# A Nanobody on the Winged Helix-Turn-Helix Fold: Reading an Interface Residue by Residue

The target is a winged helix-turn-helix domain-containing protein from Actinomycetes, and the binder is a 115-residue nanobody.

Target sequence: MATTDSDDANVSRAGDGVQHEVFVLDATSGPLVFHRAAAQLTRGDREIHLTITEYRLLSALVENAGRVLSRTALLEHVWERGFFGDERIVDVHIRRLRKKLELDPSEPRTLVTVRGLGYRLDVR

Starting nanobody sequence: QVQLQESGGGLVQAGGSLRLSCAVSGITDDDIIYYWYRQAPGKQRELVAIIVDESIIAYADSAKGRFTISRDNTKNTVYLQMDNLKPEDTAVYYCNAEDEYPDYWGQGTQVTVSS

This is the structural model for those sequences.
């Protein structure tokens, strides 16, 4: 945080209390970019459409990038407080989101499982 | 193409029950998630219940203990059994199917609960 490479001075940062609207999720694969205001994911020039549920899920993950979110926390972010049931609903949506985020969904590198704890978005 | 048609709405006294049905046609994928939503006049649409297959189920707090979502694969129909209805449950109820690309919505069915 204290040091910024001059070549990368325009790179957006998350987590400082100002809402960021464009997030580079993987600089090496196209790049993969989440445009929050447009509810749009792009890989290079290709638009990848998100369902409303996928948009909310990805938004929660990018707002907490680098931190593990439990299934319960993800339920609360996506379906708000007071939604209850089988937490496996989260796993179903994570699988769908991986098909859109990962070059190989069977070997996820951006949206990773932290065994026993939940899921984490690893910006690359 | 996937089509959804809700039925079973109507006028009912508080404390009564209704069973909503969502007839589904044109399914081409096993990986579809079904939802019931509702929207009262002047309010935002809110999620009521989710089902994936017959066993992965979740409910909004307002529905917990009173509503039951279920699915009959032989009739290709998703249900919402609503018991102990309250005036606050008055809304248009929508069935929604979420596939990887498109969302499919029914036209809605009106539920009116009188005091």
């Amino acid at each position: 945080m204290a040091t910024t490479d001059s070549d990368d001075a325009n790179v957006s940062r998350a987590g400082d209390g100002v809402q960021h609207e464009v997030f580079v999720l993987d600089a090496t694969s196209g790049p993969l970019v989440f445009h929050r205001a447009a509810a749009q994911l792009t890989r290079g020039d290709r638009e990848i459409h998100l369902t409303i549920t996928e948009y909310r899920l990805l938004s929660a993950l990018v707002e907490n990038a680098g931190r593990v979110l439990s299934r319960t926390a993800l339920l609360e972010h996506v379906w708000e407080r007071g939604f209850f049931g089988d937490e496996r609903i989260v796993d179903v949506h994570i699988r769908r989101l991986r098909k859109k985020l990962e070059l190989d969904p069977s070997e996820p590198r951006t949206l990773v499982t932290v065994r026993g704890l939940g899921y984490r978005l690893d910006v690359r | 193409q996937v089509q959804l048609q809700e039925s079973g709405g109507g006028l009912v006294q508080a404390g009564g029950s209704l069973r909503l049905s969502c007839a589904v046609s044109g399914i081409t994928d096993d990986d579809i998630i079904y939802y019931w939503y509702r929207q009262a006049p002047g309010k935002q649409r809110e999620l009521v219940a989710i089902i994936v297959d017959e066993s992965i189920i979740a409910y909004a707090d307002s529905a917990k203990g009173r509503f039951t979502i279920s699915r009959d694969n032989t009739k290709n129909t998703v249900y919402l059994q609503m018991d102990n209805l309250k005036p606050e449950d008055t809304a248009v109820y929508y069935c929604n199917a979420e596939d990887e690309y498109p969302d499919y919505w029914g036209q809605g069915t009106q539920v009116t609960v009188s005091s």

Residues are numbered sequentially along each chain as shown, not by an antibody scheme.

## The site

The target surface combines three kinds of chemistry. A helical stretch offers the nonpolar Ile89 and Val92 beside the basic Arg88, Arg95, Arg96, Lys99 and Lys100. A loop supplies Trp79, Gly82, Phe83, Phe84, Gly85 and Asp86. A third patch, around His49, Thr51, Ile52, Thr53 and Glu54, is mostly polar.

In the starting model, the nanobody's CDR2 lay along the aromatic loop, pairing backbone to backbone with Asp86 and Phe84. CDR1 faced the basic helix, where the binder's Asp31 formed salt bridges with Arg95 and Lys99. In CDR3, the binder's Glu98 bridged Arg96 and hydrogen-bonded to Thr51, Thr53 and His93.

All structures and outcomes described here were computed; none was measured.

## CDR2 and its CDR1 neighbors

The first mutant, V52I, was predicted to be neutral, so the parent sequence stayed unchanged. Val52, in CDR2, had made only slight contact with the target's Ile89. The longer Ile52 packed against Ile89 and Val92, but elsewhere the binder's Glu98 lost its hydrogen bond to Thr53. The added nonpolar contact may have been offset by that loss.

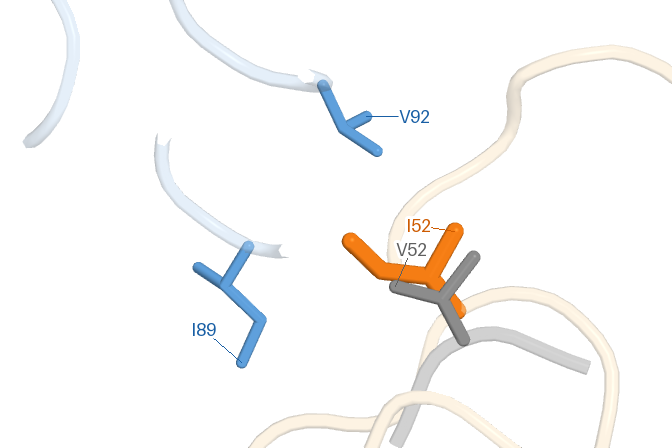
V52I in close-up, with the old side chain gray, the new one orange and the target's residues, including Ile89 and Val92, blue. Dashes in these pictures mark polar contacts in a single prediction; the text counts only contacts that most of the models share.

The next mutant, I33F/A58D, was disfavored by the calculation, and the parent sequence was kept. Ile33, in CDR1, had packed on the target's Val92, His93 and Arg96; Ala58, in CDR2, had sat against Phe83 and Gly85. Neither new side chain could be placed reliably. A charged Asp58 probably suited the aromatic loop poorly, but the pair leaves each replacement's share unknown.

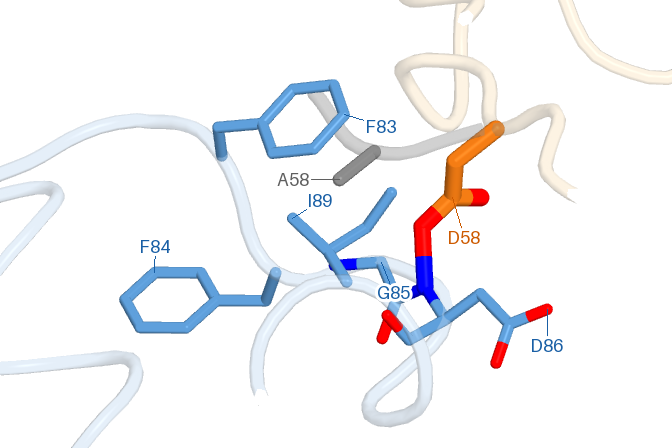
The A58D replacement, shown beside the target's Phe83, Phe84, Gly85, Asp86 and Ile89.

Y35D/I56R was predicted to be strongly damaging, and the parent sequence again stood. Tyr35, in CDR1, had hydrogen-bonded to the target's His93, while Ile56, in CDR2, had packed on Asp86, Arg88 and Ile89. The model gave no dependable position for either new side chain. One likely problem was Arg56, which put a positive charge near Arg88, though the two replacements were not tested apart.

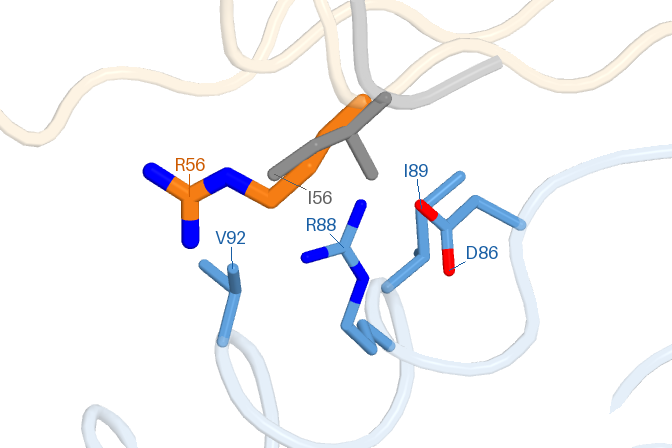
The I56R replacement, shown with the target's Asp86, Arg88, Ile89 and Val92.

The mutant A58H, a single replacement, was expected to hurt binding, and it was not carried forward. It returned to the spot where the binder's Ala58 packed on Phe83 and Gly85 of the target. His58 had no well-defined placement in the model. Its much larger side chain may simply have been too bulky for a position that had held a methyl group.

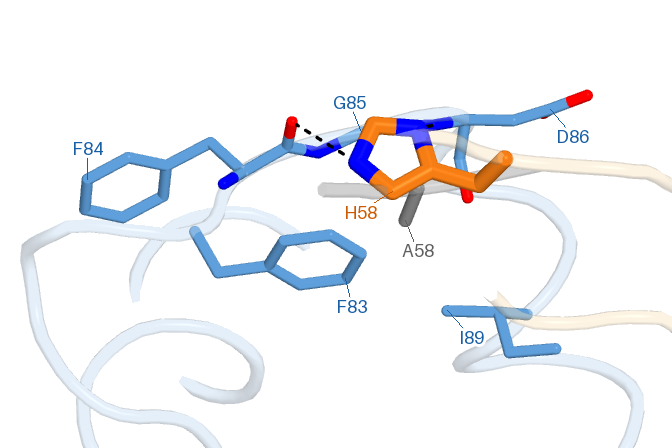
The A58H replacement, shown near the target's Phe83, Phe84, Gly85, Asp86 and Ile89.

## Tyr35, Glu98 and the Ile56 contact

Y35E/E98L was predicted to be deleterious, leaving the parent sequence in place. The binder's Tyr35 had hydrogen-bonded to His93. Glu98, in CDR3, had combined a salt bridge to Arg96 with hydrogen bonds to Thr51, Thr53 and His93. Neither replacement settled into a trustworthy pose. Leu98 could supply neither the charge nor the hydrogen bonds of Glu98, a plausible cause, although Y35E may have contributed.

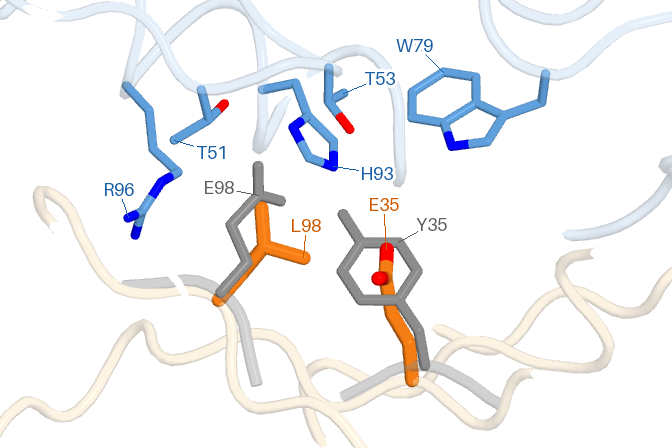
The Y35E and E98L replacements, shown with the target's Thr51, Thr53, Trp79, His93 and Arg96.

For D31Y/I56L, the modelled interaction got weaker, and the parent sequence remained. Asp31, in CDR1, had made salt bridges with the target's Arg95 and Lys99, and Ile56 had covered Asp86, Arg88 and Ile89. The new side chains were too uncertain to assign contacts. Tyr31 lacked the negative charge suited to the basic helix. Leu56 stayed nonpolar, yet its own effect cannot be separated.

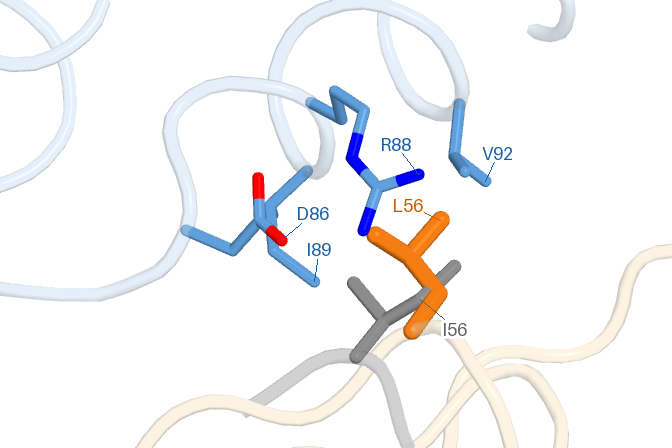
The I56L replacement, shown with the target's Asp86, Arg88, Ile89 and Val92.

Y35T/I56R was predicted to be damaging, and no change was carried forward. This mutant paired Arg56 with a small polar residue in place of the binder's Tyr35, which had bonded to His93. Again, the modelled positions of both new side chains were unreliable. The result fits a poor match between Arg56 and nearby Arg88, but loss of the tyrosine remains an equally open explanation.

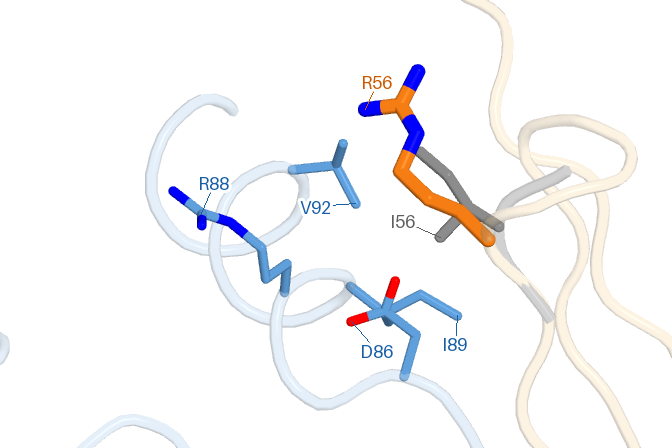
The I56R replacement from the Y35T/I56R mutant, shown near the target's Asp86, Arg88, Ile89 and Val92.

## The CDR2 strand along the aromatic loop

I57K/A58G was predicted to be beneficial, and it became the new parent sequence. Residue 57, in CDR2, kept its backbone pairing with the target's Asp86 after Ile gave way to Lys. Gly58 only grazed Phe83, Phe84, Gly85 and Ile89, giving up the closer packing of Ala58. Elsewhere, the binder's Asp31 gained a salt bridge with Arg96. No new direct contact from Lys57 explained the gain, and the two replacements were not separated.

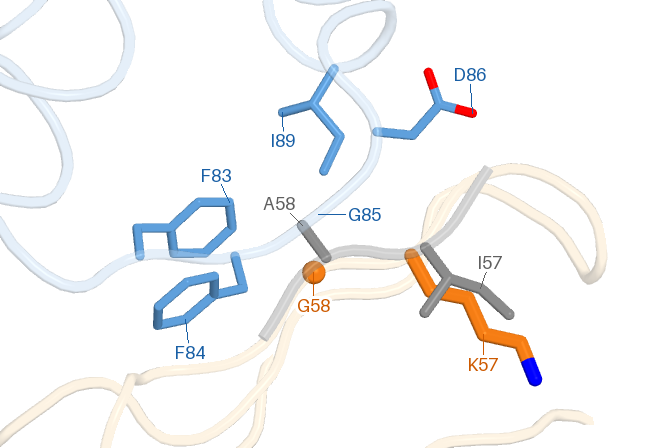
The I57K and A58G replacements, shown with the target's Phe83, Phe84, Gly85, Asp86 and Ile89.

K57N/Y101T, built on that new parent, was disfavored by the calculation and set aside. Asn57 preserved the backbone pairing with Asp86, but Thr101, in CDR3, lost the light contact that Tyr101 had made with the target's His49 and Thr51. Asp31 lost its salt bridge with Arg96, and the backbone of Ser55 its hydrogen bond to Arg88. These losses apparently outweighed new contacts from the binder's Ile33, Asp99 and Glu100, though neither replacement can be blamed alone.

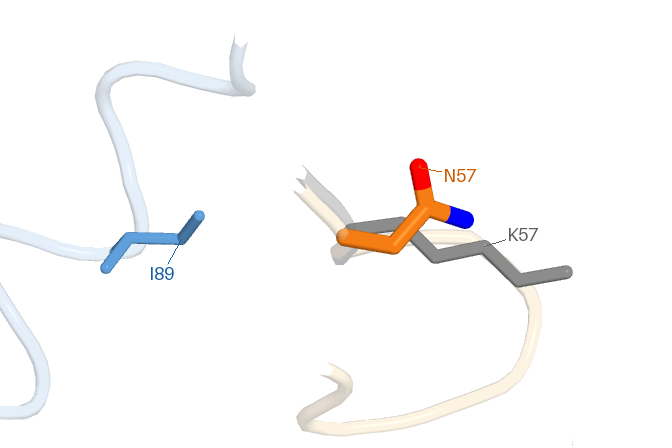
The K57N replacement, shown beside the target's Ile89.

Y59V was expected to hurt binding, and the parent sequence was retained. Residue 59, in CDR2, paired with the target's Phe84 through its backbone both before and after the change. The binder's Ile33 even gained packing on Val92, and the backbone of Asp99 a hydrogen bond to Arg96. The contacts therefore do not explain the result; what was lost was a large aromatic side chain.

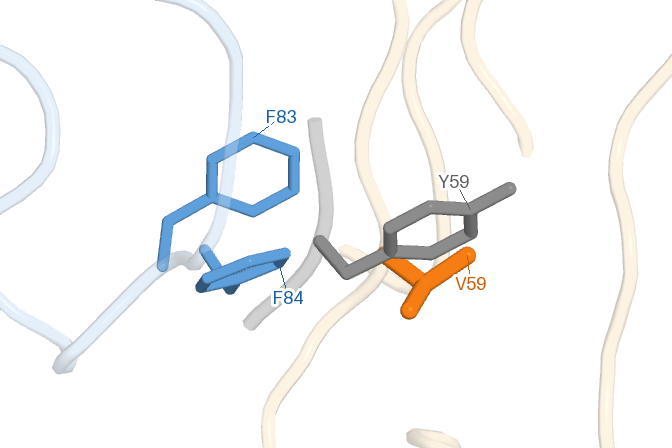
The Y59V replacement, shown with the target's Phe83 and Phe84.

## CDR3 and the acidic edge of CDR1

D29F/P102T was predicted to be advantageous, and it replaced the parent sequence. Residue 29, in CDR1, had no steady target contact before or after. In CDR3, Pro102 had only brushed His49 of the target, whereas Thr102 hydrogen-bonded to it, which its polar side chain makes possible. There were costs: Asp31 lost its salt bridge with Arg96, and Glu98 now sat near the like-charged Glu54. Thr102 offers the clearer rationale, but D29F was never tested alone.

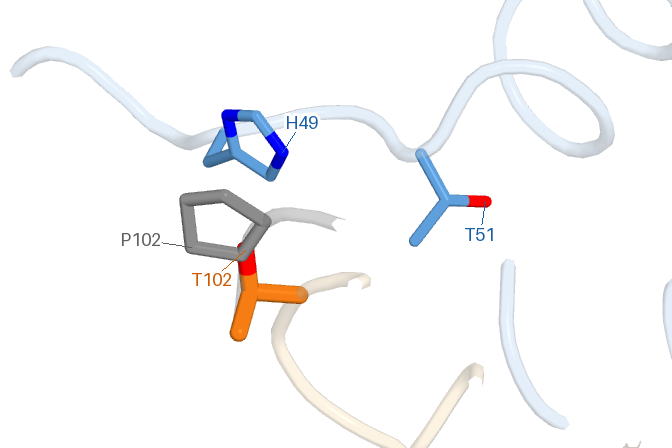
The P102T replacement, shown with the target's His49 and Thr51.

T102V/D103I was predicted to be severely damaging, so the parent sequence kept both original residues. Thr102 had bonded to the target's His49. Asp103, also in CDR3, had packed on Thr51 and used its side chain to hydrogen-bond to the backbone of Ile52. Val102 lost steady contact, and Ile103 barely reached Ile52. Both new side chains are nonpolar and cannot replace those hydrogen bonds, a likely reason for the joint failure.

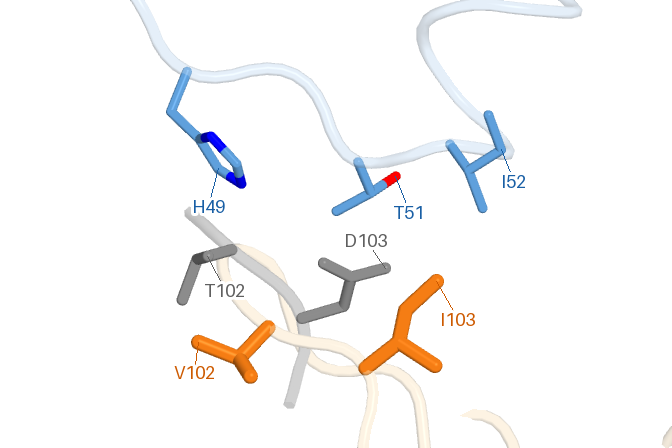
The T102V and D103I replacements, shown with the target's His49, Thr51 and Ile52.

D31E was predicted to be neutral, and the parent sequence was left as it was. In that parent, the backbone of Asp31 hydrogen-bonded to the target's Arg96. Glu31 kept this bond and added a salt bridge with Arg95. Both residues are acidic, so the similar outcome is unsurprising, even though the extra salt bridge brought no predicted gain.

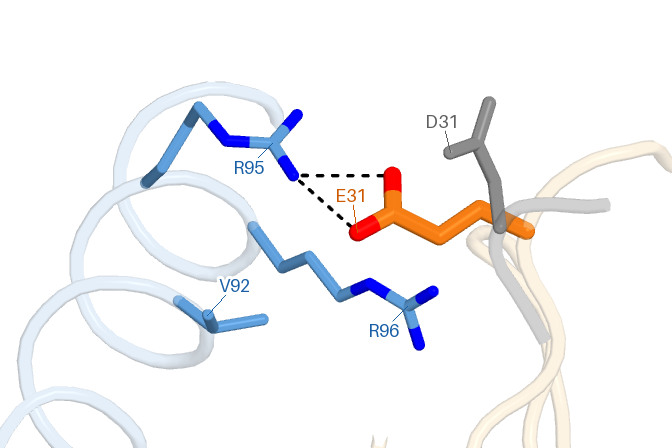
The D31E replacement, shown with the target's Val92, Arg95 and Arg96.

D99T was strongly favored by the calculation and became the parent sequence. The backbone of residue 99, in CDR3, hydrogen-bonded to the target's Arg96 before and after the change. Around it, the binder's Ile50 gained packing on Trp79, and Asp103 on Ile52. Losing an acid near an arginine would not by itself suggest improvement, and the contacts do not fully account for its size.

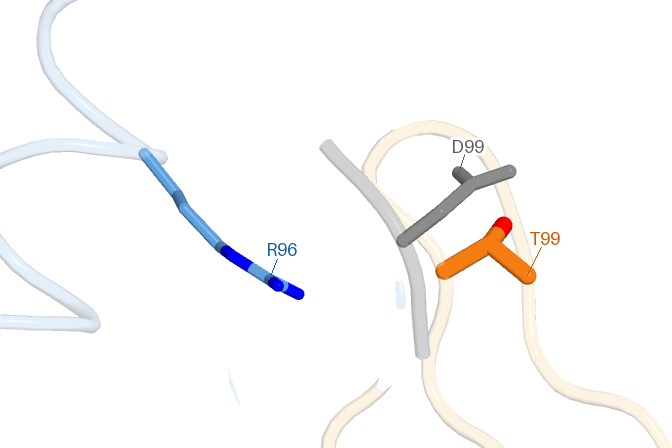
The D99T replacement, shown beside the target's Arg96.

T99V was predicted to be strongly deleterious, and Thr99 was retained. Val99 touched the target's Thr51 and Arg96 only lightly, and the backbone bond to Arg96 disappeared. Thr102 also lost its bond to His49, and Asp103 its contacts with Ile52. A new salt bridge between Glu98 and Arg96 did not compensate. Since Val and Thr are similar in size, the loss of polarity is a reasonable suspect.

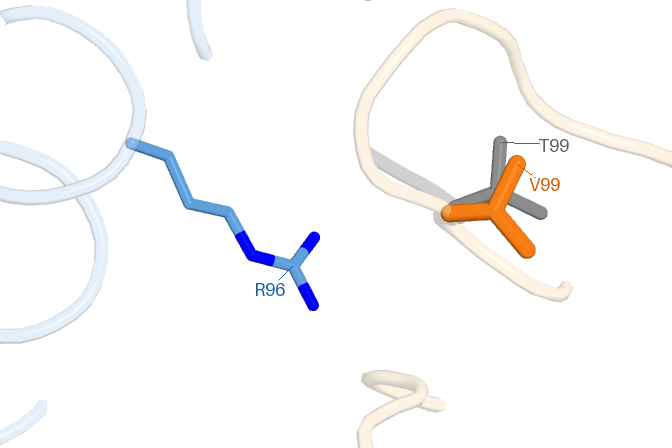
The T99V replacement, shown beside the target's Arg96.

With Y59F/E98T, the modelled interaction got much weaker, and the parent sequence was kept. Phe59 maintained the backbone pairing with Phe84. Thr98 still packed on the target's Thr51 and kept its backbone bond to Arg96, but the hydrogen bonds from Glu98 to Thr51 and His93 were gone. Those losses may have outweighed relief from the like charge of Glu54; the contribution of Y59F is unknown.

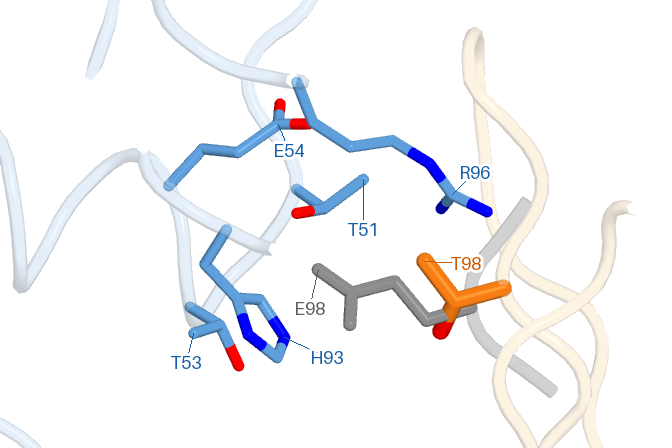
The E98T replacement, shown with the target's Thr51, Thr53, Glu54, His93 and Arg96.

Y101G was predicted to be damaging, and Tyr101 stayed in the parent sequence. Both residues made only light contact with the target's His49, Thr51 and Lys100, but the binder's Asp103 lost its packing on Ile52. Removing a large side chain may have left this part of CDR3 less well supported.

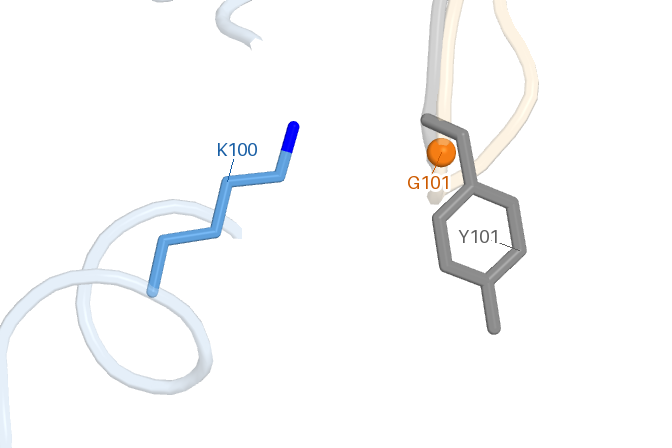
The Y101G replacement, shown beside the target's Lys100.

## The complete interface

The best design overall was the D99T mutant, which also carried I57K/A58G and D29F/P102T. It was predicted to be far better than the starting nanobody.

Final nanobody sequence: QVQLQESGGGLVQAGGSLRLSCAVSGITFDDIIYYWYRQAPGKQRELVAIIVDESIKGYADSAKGRFTISRDNTKNTVYLQMDNLKPEDTAVYYCNAETEYTDYWGQGTQVTVSS

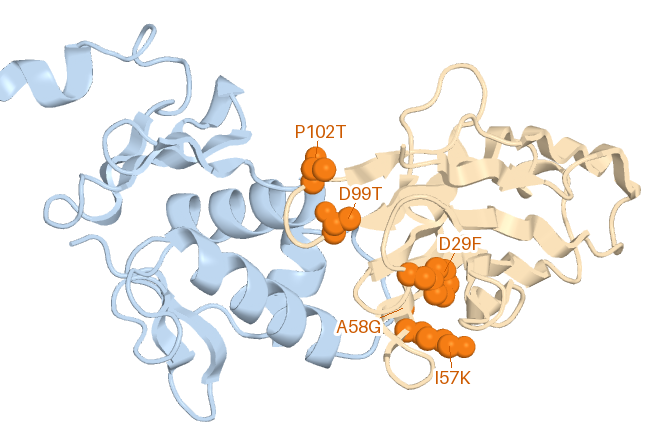
The whole final complex, with the target pale blue, the binder pale orange and the side chains that differ from the start shown as orange spheres.

## What this target wants from a binder

Along the aromatic loop and Ile89, the predictions favor nonpolar packing from the binder's Ile50 and Ile56, with backbone pairing at positions 57 and 59. Position 52 accepts Val or Ile. Position 58 appears to want a very small residue: His was disfavored alone, and Asp in a pair. Lys57 with Gly58 was favored only as a combination. Tyr59 is preferred over Val, for reasons the contacts leave open.

Facing the basic helix, an acid at position 31 is a sensible choice, with Asp and Glu predicted to be equivalent. Tyr35 and Glu98 supply hydrogen bonds, and every mutant that replaced either was disfavored, though always alongside another change. The same caution applies to Ile56, where Arg and Leu both appeared in losing pairs.

In CDR3, Thr99 has the clearest support, favored in single replacements over both Asp and Val. Tyr101 is preferred over Gly. Polar Thr102 and Asp103 suit His49 and the backbone of Ile52, and replacing both with nonpolar residues is best avoided. More broadly, the predictions favor keeping nonpolar side chains on the aromatic loop and polar or acidic ones where they can form hydrogen bonds or salt bridges, while recognizing that a gain in visible contacts does not guarantee a better design.